# Reshaping a minibinder for a bacterial PTS EIIA domain

A lone histidine sits on a strand in the binding site of our target, a bacterial PTS EIIA type-2 domain-containing protein. Facing it is a helical minibinder of 76 residues. Every structure here, and every verdict on binding, is computed rather than measured.

Target: MDMRLTSLINEDLIELDLKATKKEDVILEMVGLLEKARKVTDKEIYFKTVIERENLGSTGIGKGIAIPHGKSDVITEVAVAFGRSNAGIDFDSLDDRPVNLAFLLAAPKNVGGVYLKALAQLSRLLRQQDFRESLISAKTKTEVLEILSKADQAEQ

Starting binder: SAEMERYFRAVFRGIAAFAAEEDPRLAETIRRIGRKHGGESGEQAFWHLFFHLLDNYTADEADLVLRSTDRAVDAA

The predicted pose of the binder on its target:
């Protein structure tokens, strides 16, 4: 498959020490990463889009993971932001546990294939306990990118 | 948009069809997810397929879903 998760994320899209402790504040902080990486043309519109989706049902899927997401015309290309909080985020997770690993998946409204493959790749990786543990233990943003790169190469 | 909804629904149906080649019982589960969660949007059905129910699948079932997704996206 030509799409790789590592093509959608760079160091500007990584935050290893999320400051926020609640869902909306974390989403705002992560939308800030999209702005830093120049992936969004109007961060306020995009923040509202993601919150509207989150209000339909929590993306805190359990095991310390949340995957806030949204499609909008203010997103210029598919991008993935990664945020970590070792202290934990109150994200209204399905298993009632705090979230330590958040992935914001952003896409333009007119993009389907790349978006679906990114969602599938995230699900493949995040179901693996050793992948989640390596992200928890990562010391640098470069290390996060290496973890993602190795995971992409290891899958058939 | 109506085009993206048709695309998502077509890809979802393709996933079930490709999965049925190896595991018809899993394919029925995939179709049930589509009926239960796809009425609002095709994207919501994908969310439930990939994240909520993959925790309940064996490694072999999850692999089949992901391989079927690759095939369905490539075919669409």
């Amino acid at each position: 498959m030509d799409m790789r998760l590592t093509s959608l994320i760079n160091e500007d899209l990584i935050e290893l020490d999320l400051k926020a402790t609640k869902k909306e504040d974390v989403i705002l902080e992560m939308v800030g990463l999209l702005e830093k990486a120049r992936k969004v043309t109007d961060k306020e519109i995009y923040f509202k889009t993601v919150i509207e989706r989150e209000n339909l049902g929590s993306t805190g899927i359990g095991k310390g993971i949340a995957i806030p997401h949204g499609k909008s015309d203010v997103i210029t290309e598919v991008a993935v932001a990664f945020g970590r909080s070792n202290a934990g985020i109150d994200f209204d997770s399905l298993d009632d546990r705090p979230v330590n690993l958040a992935f914001l998946l952003a896409a333009p409204k007119n993009v389907g294939g790349v978006y679906l493959k990114a969602l599938a790749q995230l699900s493949r990786l995040l179901r693996q306990q050793d992948f989640r543990e390596s992200l928890i233990s990562a010391k640098t943003k470069t290390e996060v990118l290496e973890i993602l790169s190795k995971a992409d190469q290891a899958e058939q | 948009s109506a085009e993206m909804e048709r695309y998502f629904r077509a890809v979802f149906r393709g996933i079930a069809a490709f999965a049925a080649e190896e595991d018809p019982r899993l394919a029925e589960t995939i179709r049930r997810i589509g009926r239960k969660h796809g009425g609002e949007s095709g994207e919501q059905a994908f969310w439930h397929l990939f994240f909520h129910l993959l925790d309940n699948y064996t490694a072999d079932e999850a692999d089949l879903v992901l391989r079927s997704t690759d095939r369905a996206v490539d075919a669409a």

Each mutant is compared with the working design, the best one so far. Swaps are always in the binder.

## E43R/F50W/F51I/L54E

Q: Glu43 hydrogen-bonds to target Tyr115, Phe50 and Phe51 share target Leu119, and Leu54 grazes target Arg127. Is this mutant a stronger or weaker binder?

A: Far weaker, by prediction. No reliable pose emerges, so contacts cannot single out a culprit.

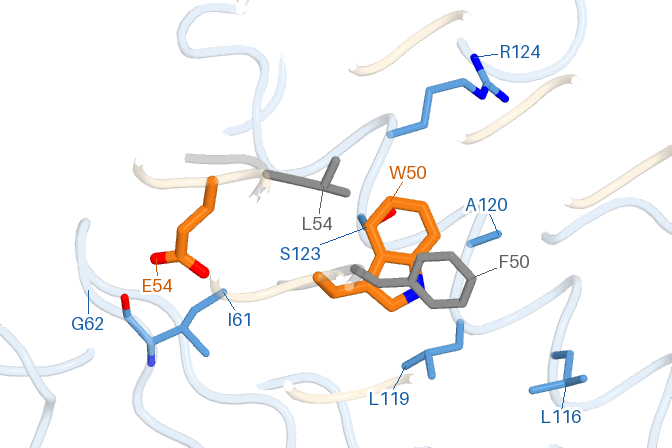
L54E and F50W overlaid on the earlier pose near target Ile61 and Leu119, with old side chains gray, new ones orange and target residues blue. Only one of the repeated predictions is pictured each time, with dashes for its possible hydrogen bonds; the discussion ignores those that don't recur across predictions.

## Y7M/W47L

Q: Tyr7 rests on target Gly112, while Trp47 spans the target's Thr59, Ile61, Ile67, His69 and Leu119. Is this mutant worth making for tighter binding?

A: No, it is predicted to bind worse. Met7 adds target Leu116, but Leu47 keeps only target His69, probably being too small to cover the patch.

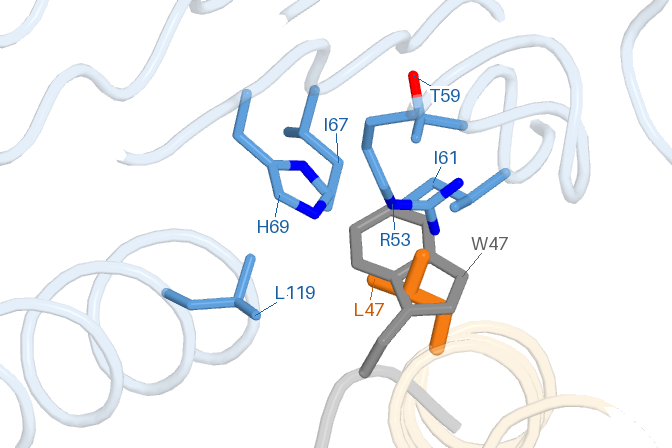
W47L beside target Ile61, Ile67 and His69.

## A59D

Q: Ala59, on helix 4, hardly reaches target Arg127. Does aspartate there gain or lose affinity?

A: It gains a great deal in the model and becomes the working design. Asp59 forms a salt bridge with that arginine, the likely source of the gain.

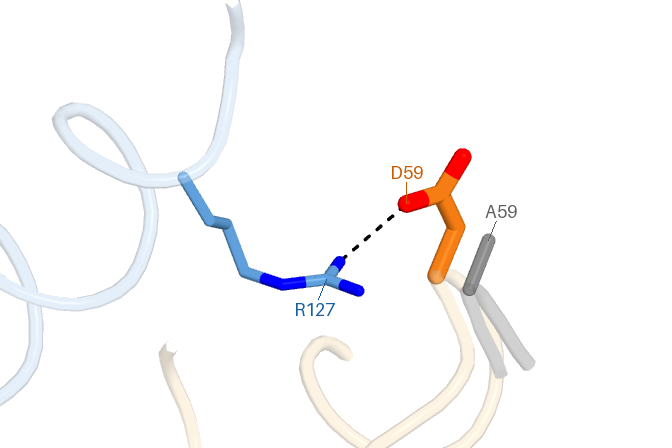
A59D beside target Arg127.

## F8L/W47A

Q: Phe8 touches the target's Lys71, Gly112 and Leu116, and Trp47 covers the patch around target His69. How does this mutant compare?

A: It is predicted to bind worse. Leu8 retains only target Leu116, and Ala47 makes scant contact. Lost packing at either position could be responsible.

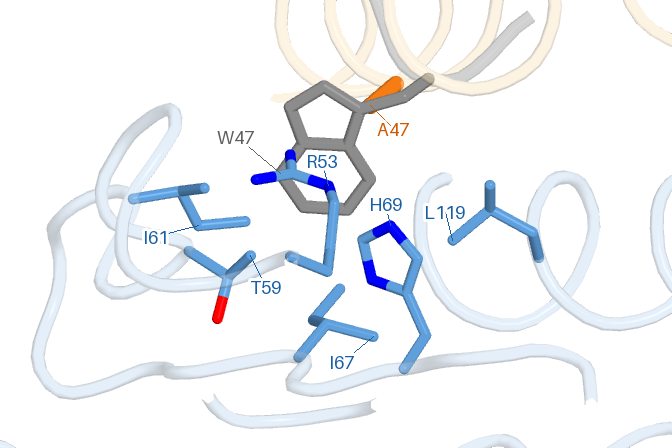
W47A facing target Ile61, His69 and Leu119.

## E43S/Q44F/F50G/D70E

Q: Glu43 and Gln44 hydrogen-bond to target Tyr115 and Arg53, respectively. Phe50 lies against target Leu119 and Ala120, and Asp70 pairs with target Lys117. What happens when all four change?

A: Predicted binding deteriorates sharply, leaving no dependable pose. Glycine removes a ring and may loosen helix 3, though its effect is not isolated.

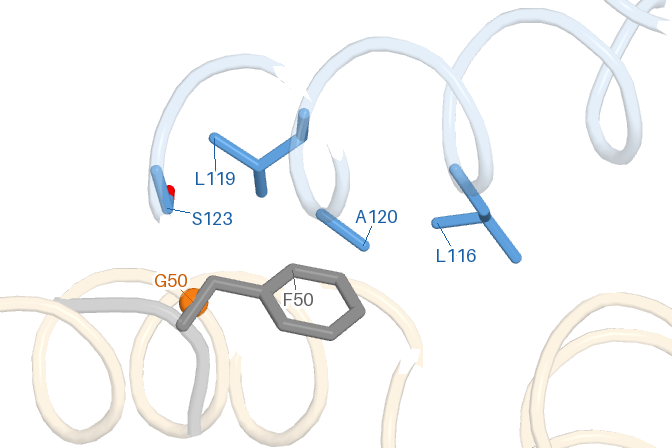
F50G near target Leu119 and Ala120.

## F51W/A62K/D70P/V73L

Q: Phe51 meets target Ile61 and Leu94, Ala62 meets target Arg127, and Asp70 and Val73 share target Lys117. Is the mutant stronger or weaker?

A: Much weaker in the model, which cannot place it confidently. Proline may disrupt helix 4, and Lys62 may repel the target's arginine.

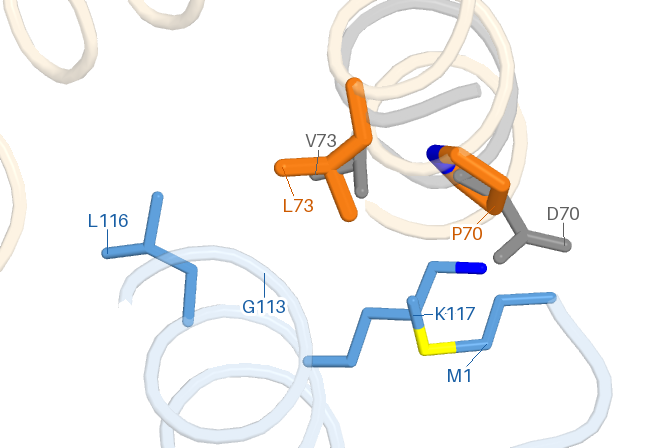
V73L and D70P overlaid on the earlier pose near target Gly113 and Lys117.

## L54Y/D55N/D59A/L66V

Q: Leu54 touches the target's Ile61, Leu126 and Arg127, and Leu66 its Ala120 and Arg124. Asp55 and Asp59 form salt bridges with target Lys63 and Arg127, respectively. Is this one worth synthesizing?

A: Likely yes: predicted binding improves, making it the working design. Tyr54 adds target Gly62 and Ile65, and Val66 keeps the leucine's partners. Tyr54 and Asn55 hydrogen-bond to the target backbone at Gly62 and Ile61, respectively. This closer fit to the loop may outweigh the lost salt bridges, including the one A59D introduced.

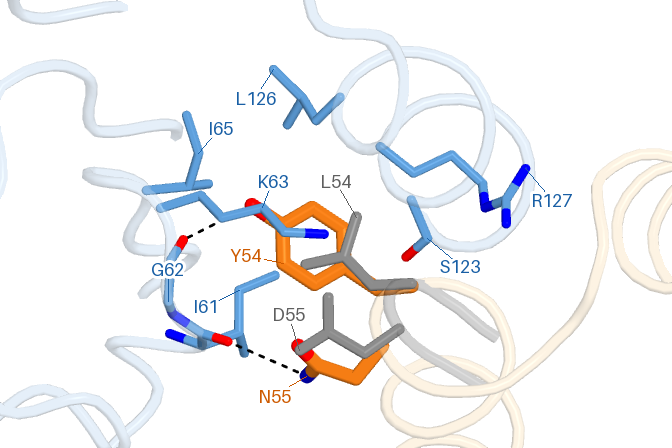
L54Y and D55N beside target Ile61, Gly62 and Lys63.

## F51V/Y57L

Q: Phe51 leans on target Ile61 and Leu94, while loop residue Tyr57 has a backbone hydrogen bond to target Arg127. Is affinity gained or lost?

A: Computed affinity rises, and both swaps carry forward. Val51 only brushes its neighbors, Leu57 keeps the hydrogen bond, and binder Thr69 now meets target Ala120. These contacts don't clearly explain the gain.

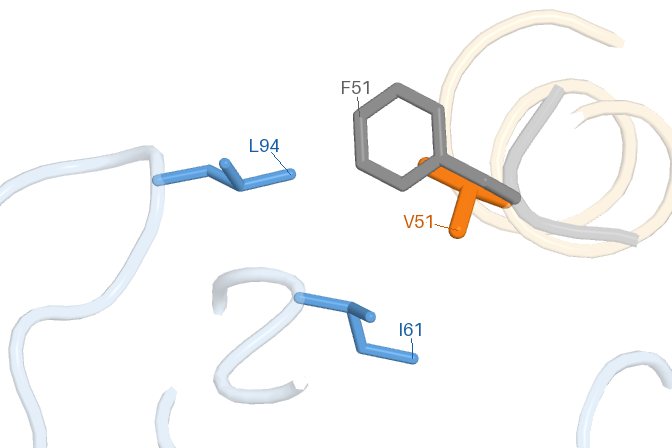
F51V beside target Ile61 and Leu94.

## F46L/D70N

Q: Phe46 sits against target Leu116, and Asp70 against target Lys117. How does binding compare after these swaps?

A: It is predicted to be better, and this becomes the working design. Both contacts persist, while binder Phe8 picks up target Lys71 and binder Val73 picks up target Leu116. The helices may settle more snugly, but neither swap can be credited alone.

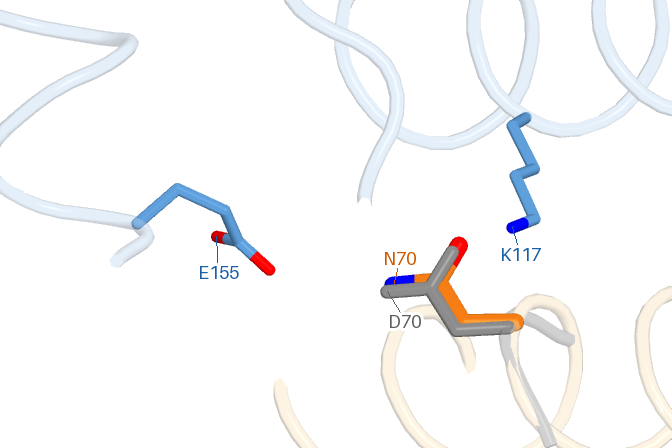
D70N near target Lys117 and Glu155.

## W47S

Q: Trp47, on helix 3, still stretches from target Thr59 and Ile61 to His69 and Leu119. What happens with serine instead?

A: Binding is expected to deteriorate. Ser47 hydrogen-bonds to target Arg53, which apparently cannot replace the broad packing of the indole rings. The leucine and alanine mutants fit that reading.

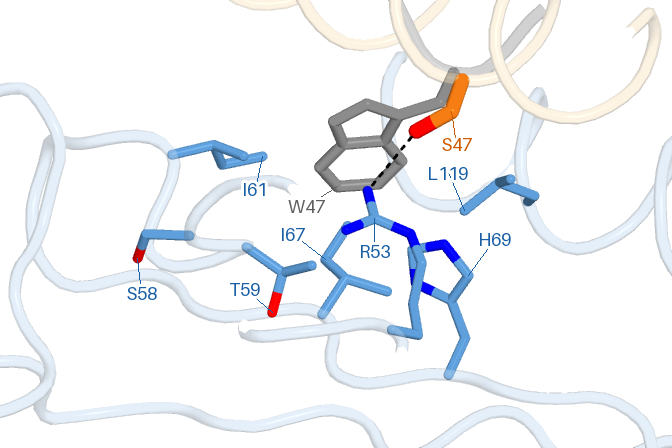
W47S near target Arg53, Ile61 and His69.

## F50V/Y54R/A62Q/D74I

Q: Phe50 contacts target Leu119, Tyr54 lines the target's Gly62 loop, Ala62 touches target Arg127, and Asp74 pairs with target Lys117. Do these swaps strengthen or weaken binding?

A: They weaken it greatly in the prediction, and no trustworthy pose remains. Arg54 would bring positive charge near target Lys63 and Arg127, one of several possible causes.

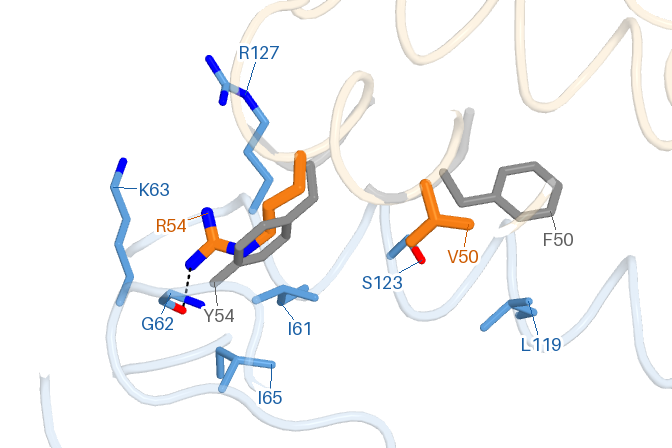
Y54R and F50V near target Lys63, Leu119 and Arg127.

## Y54I/V73S

Q: Tyr54 hydrogen-bonds to target Gly62, and Val73 nestles against the target's Gly113, Leu116 and Lys117. Is this pair worth making?

A: No, it is expected to bind far worse. Its placement is uncertain, but shrinking both side chains plausibly weakens two separate patches at once.

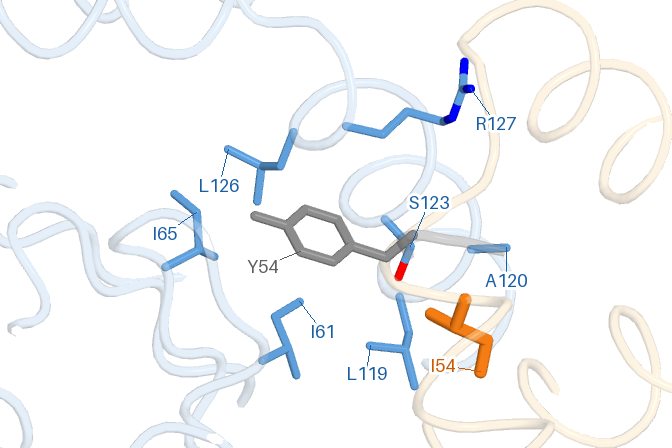
Y54I overlaid on the earlier pose near target Ile61, Ile65 and Leu126.

## E43R

Q: Glu43, on helix 3, hydrogen-bonds to target Tyr115. Does reversing its charge gain or lose affinity?

A: The computed loss is large. The binder shifts, Arg43 finds no lasting partner, and Trp47 loses target Ile67. A long, positive side chain may be unwelcome near the target's Arg53 and Lys71.

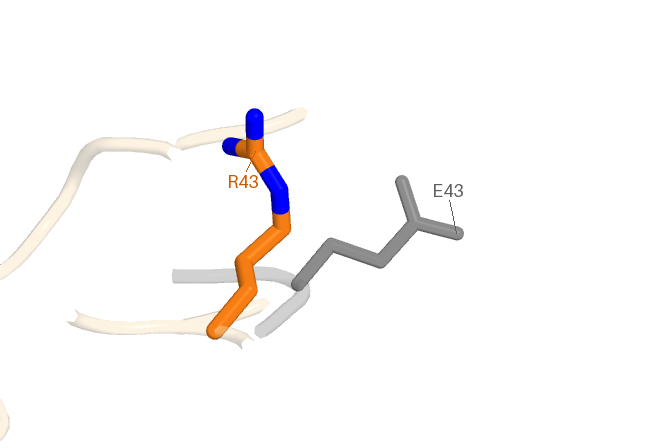
E43R with the old binder overlaid on the new pose and no target residue close enough to draw.

## T69D/N70W/V73P/D74Y

Q: Along helix 4, Thr69 touches target Ala120, while Asn70, Val73 and Asp74 all contact target Lys117. How does this mutant compare?

A: Its modelled binding is far worse, with no convincing pose. Proline may distort the helix and the two aromatics may crowd the target, but their effects cannot be separated.

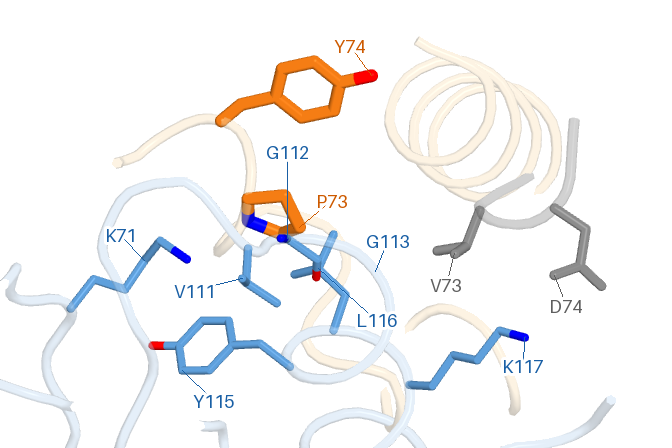
D74Y and V73P overlaid on the earlier pose near target Gly113, Leu116 and Lys117.

## Y54F/T58S

Q: Tyr54 packs broadly and hydrogen-bonds to target Gly62, while loop residue Thr58 skims target Arg127. What happens to binding?

A: It is predicted to stay level, so the working design stands. Phe54 keeps the packing without the hydrogen bond, suggesting that the ring matters more than the hydroxyl.

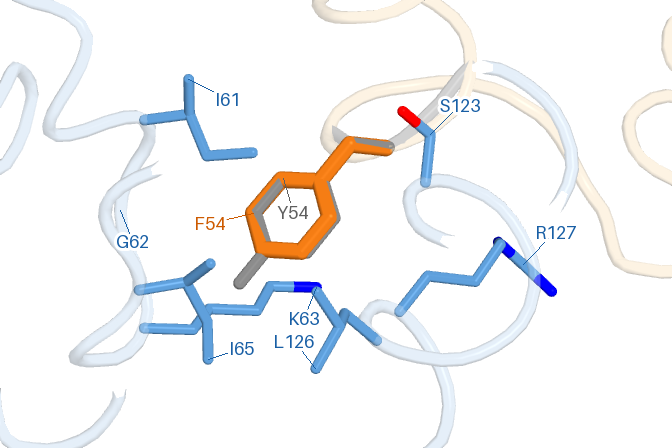
Y54F beside target Gly62, Ile65 and Leu126.

## D63L

Q: Asp63, on helix 4, forms a salt bridge with target Arg124. Is the leucine mutant stronger or weaker?

A: Neither: it is computed to be about on par and is not kept. Leu63 lies against the arginine, perhaps trading charge pairing for packing. Binder Glu43 also loses its hydrogen bond, so that bond alone probably doesn't explain E43R.

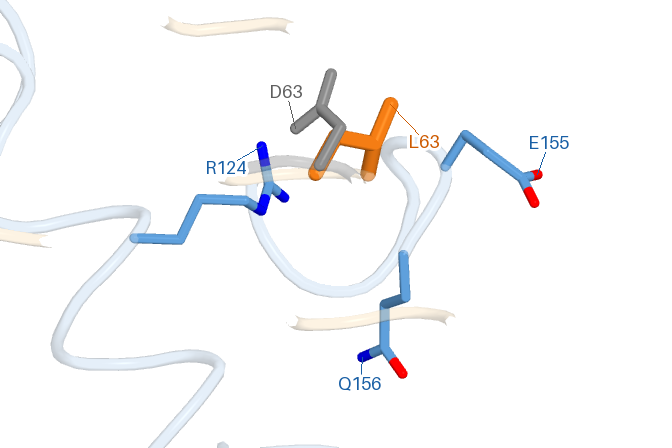
D63L near target Arg124, Glu155 and Gln156.

## The final design

The best design carries F46L/F51V/L54Y/D55N/Y57L/L66V/D70N. It is predicted to bind far better than the start, with a confidently modelled interface.

Final binder: SAEMERYFRAVFRGIAAFAAEEDPRLAETIRRIGRKHGGESGEQALWHLFVHLYNNLTADEADLVVRSTNRAVDAA

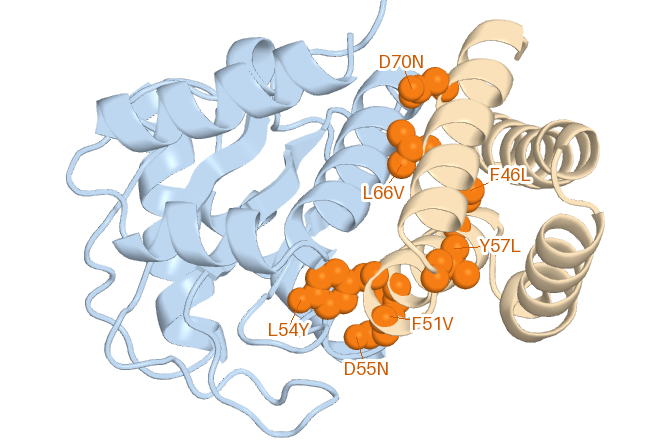
The final complex, with the target pale blue, the binder pale orange and side chains that differ from the start as orange spheres.

## What this target wants

The predictions favor two aromatic anchors on binder helix 3: tryptophan at 47, covering the patch around target His69, and tyrosine or phenylalanine at 54, between the target's Gly62 loop and Leu126. Binder Leu46, Phe50, Val66 and Val73 add nonpolar packing along the target helix bearing Leu116 and Ala120, though none is tested alone. Position 51 does not seem to need a ring.

The site is rich in lysine and arginine, and the predictions favor acidic or neutral partners, including glutamate at binder position 43. A salt bridge can help greatly, as at 59, yet other contacts appear able to replace it. The models argue against shrinking Trp47 or putting arginine at 43 and, more tentatively, against other added positive charges, glycine at 50 and proline in helix 4.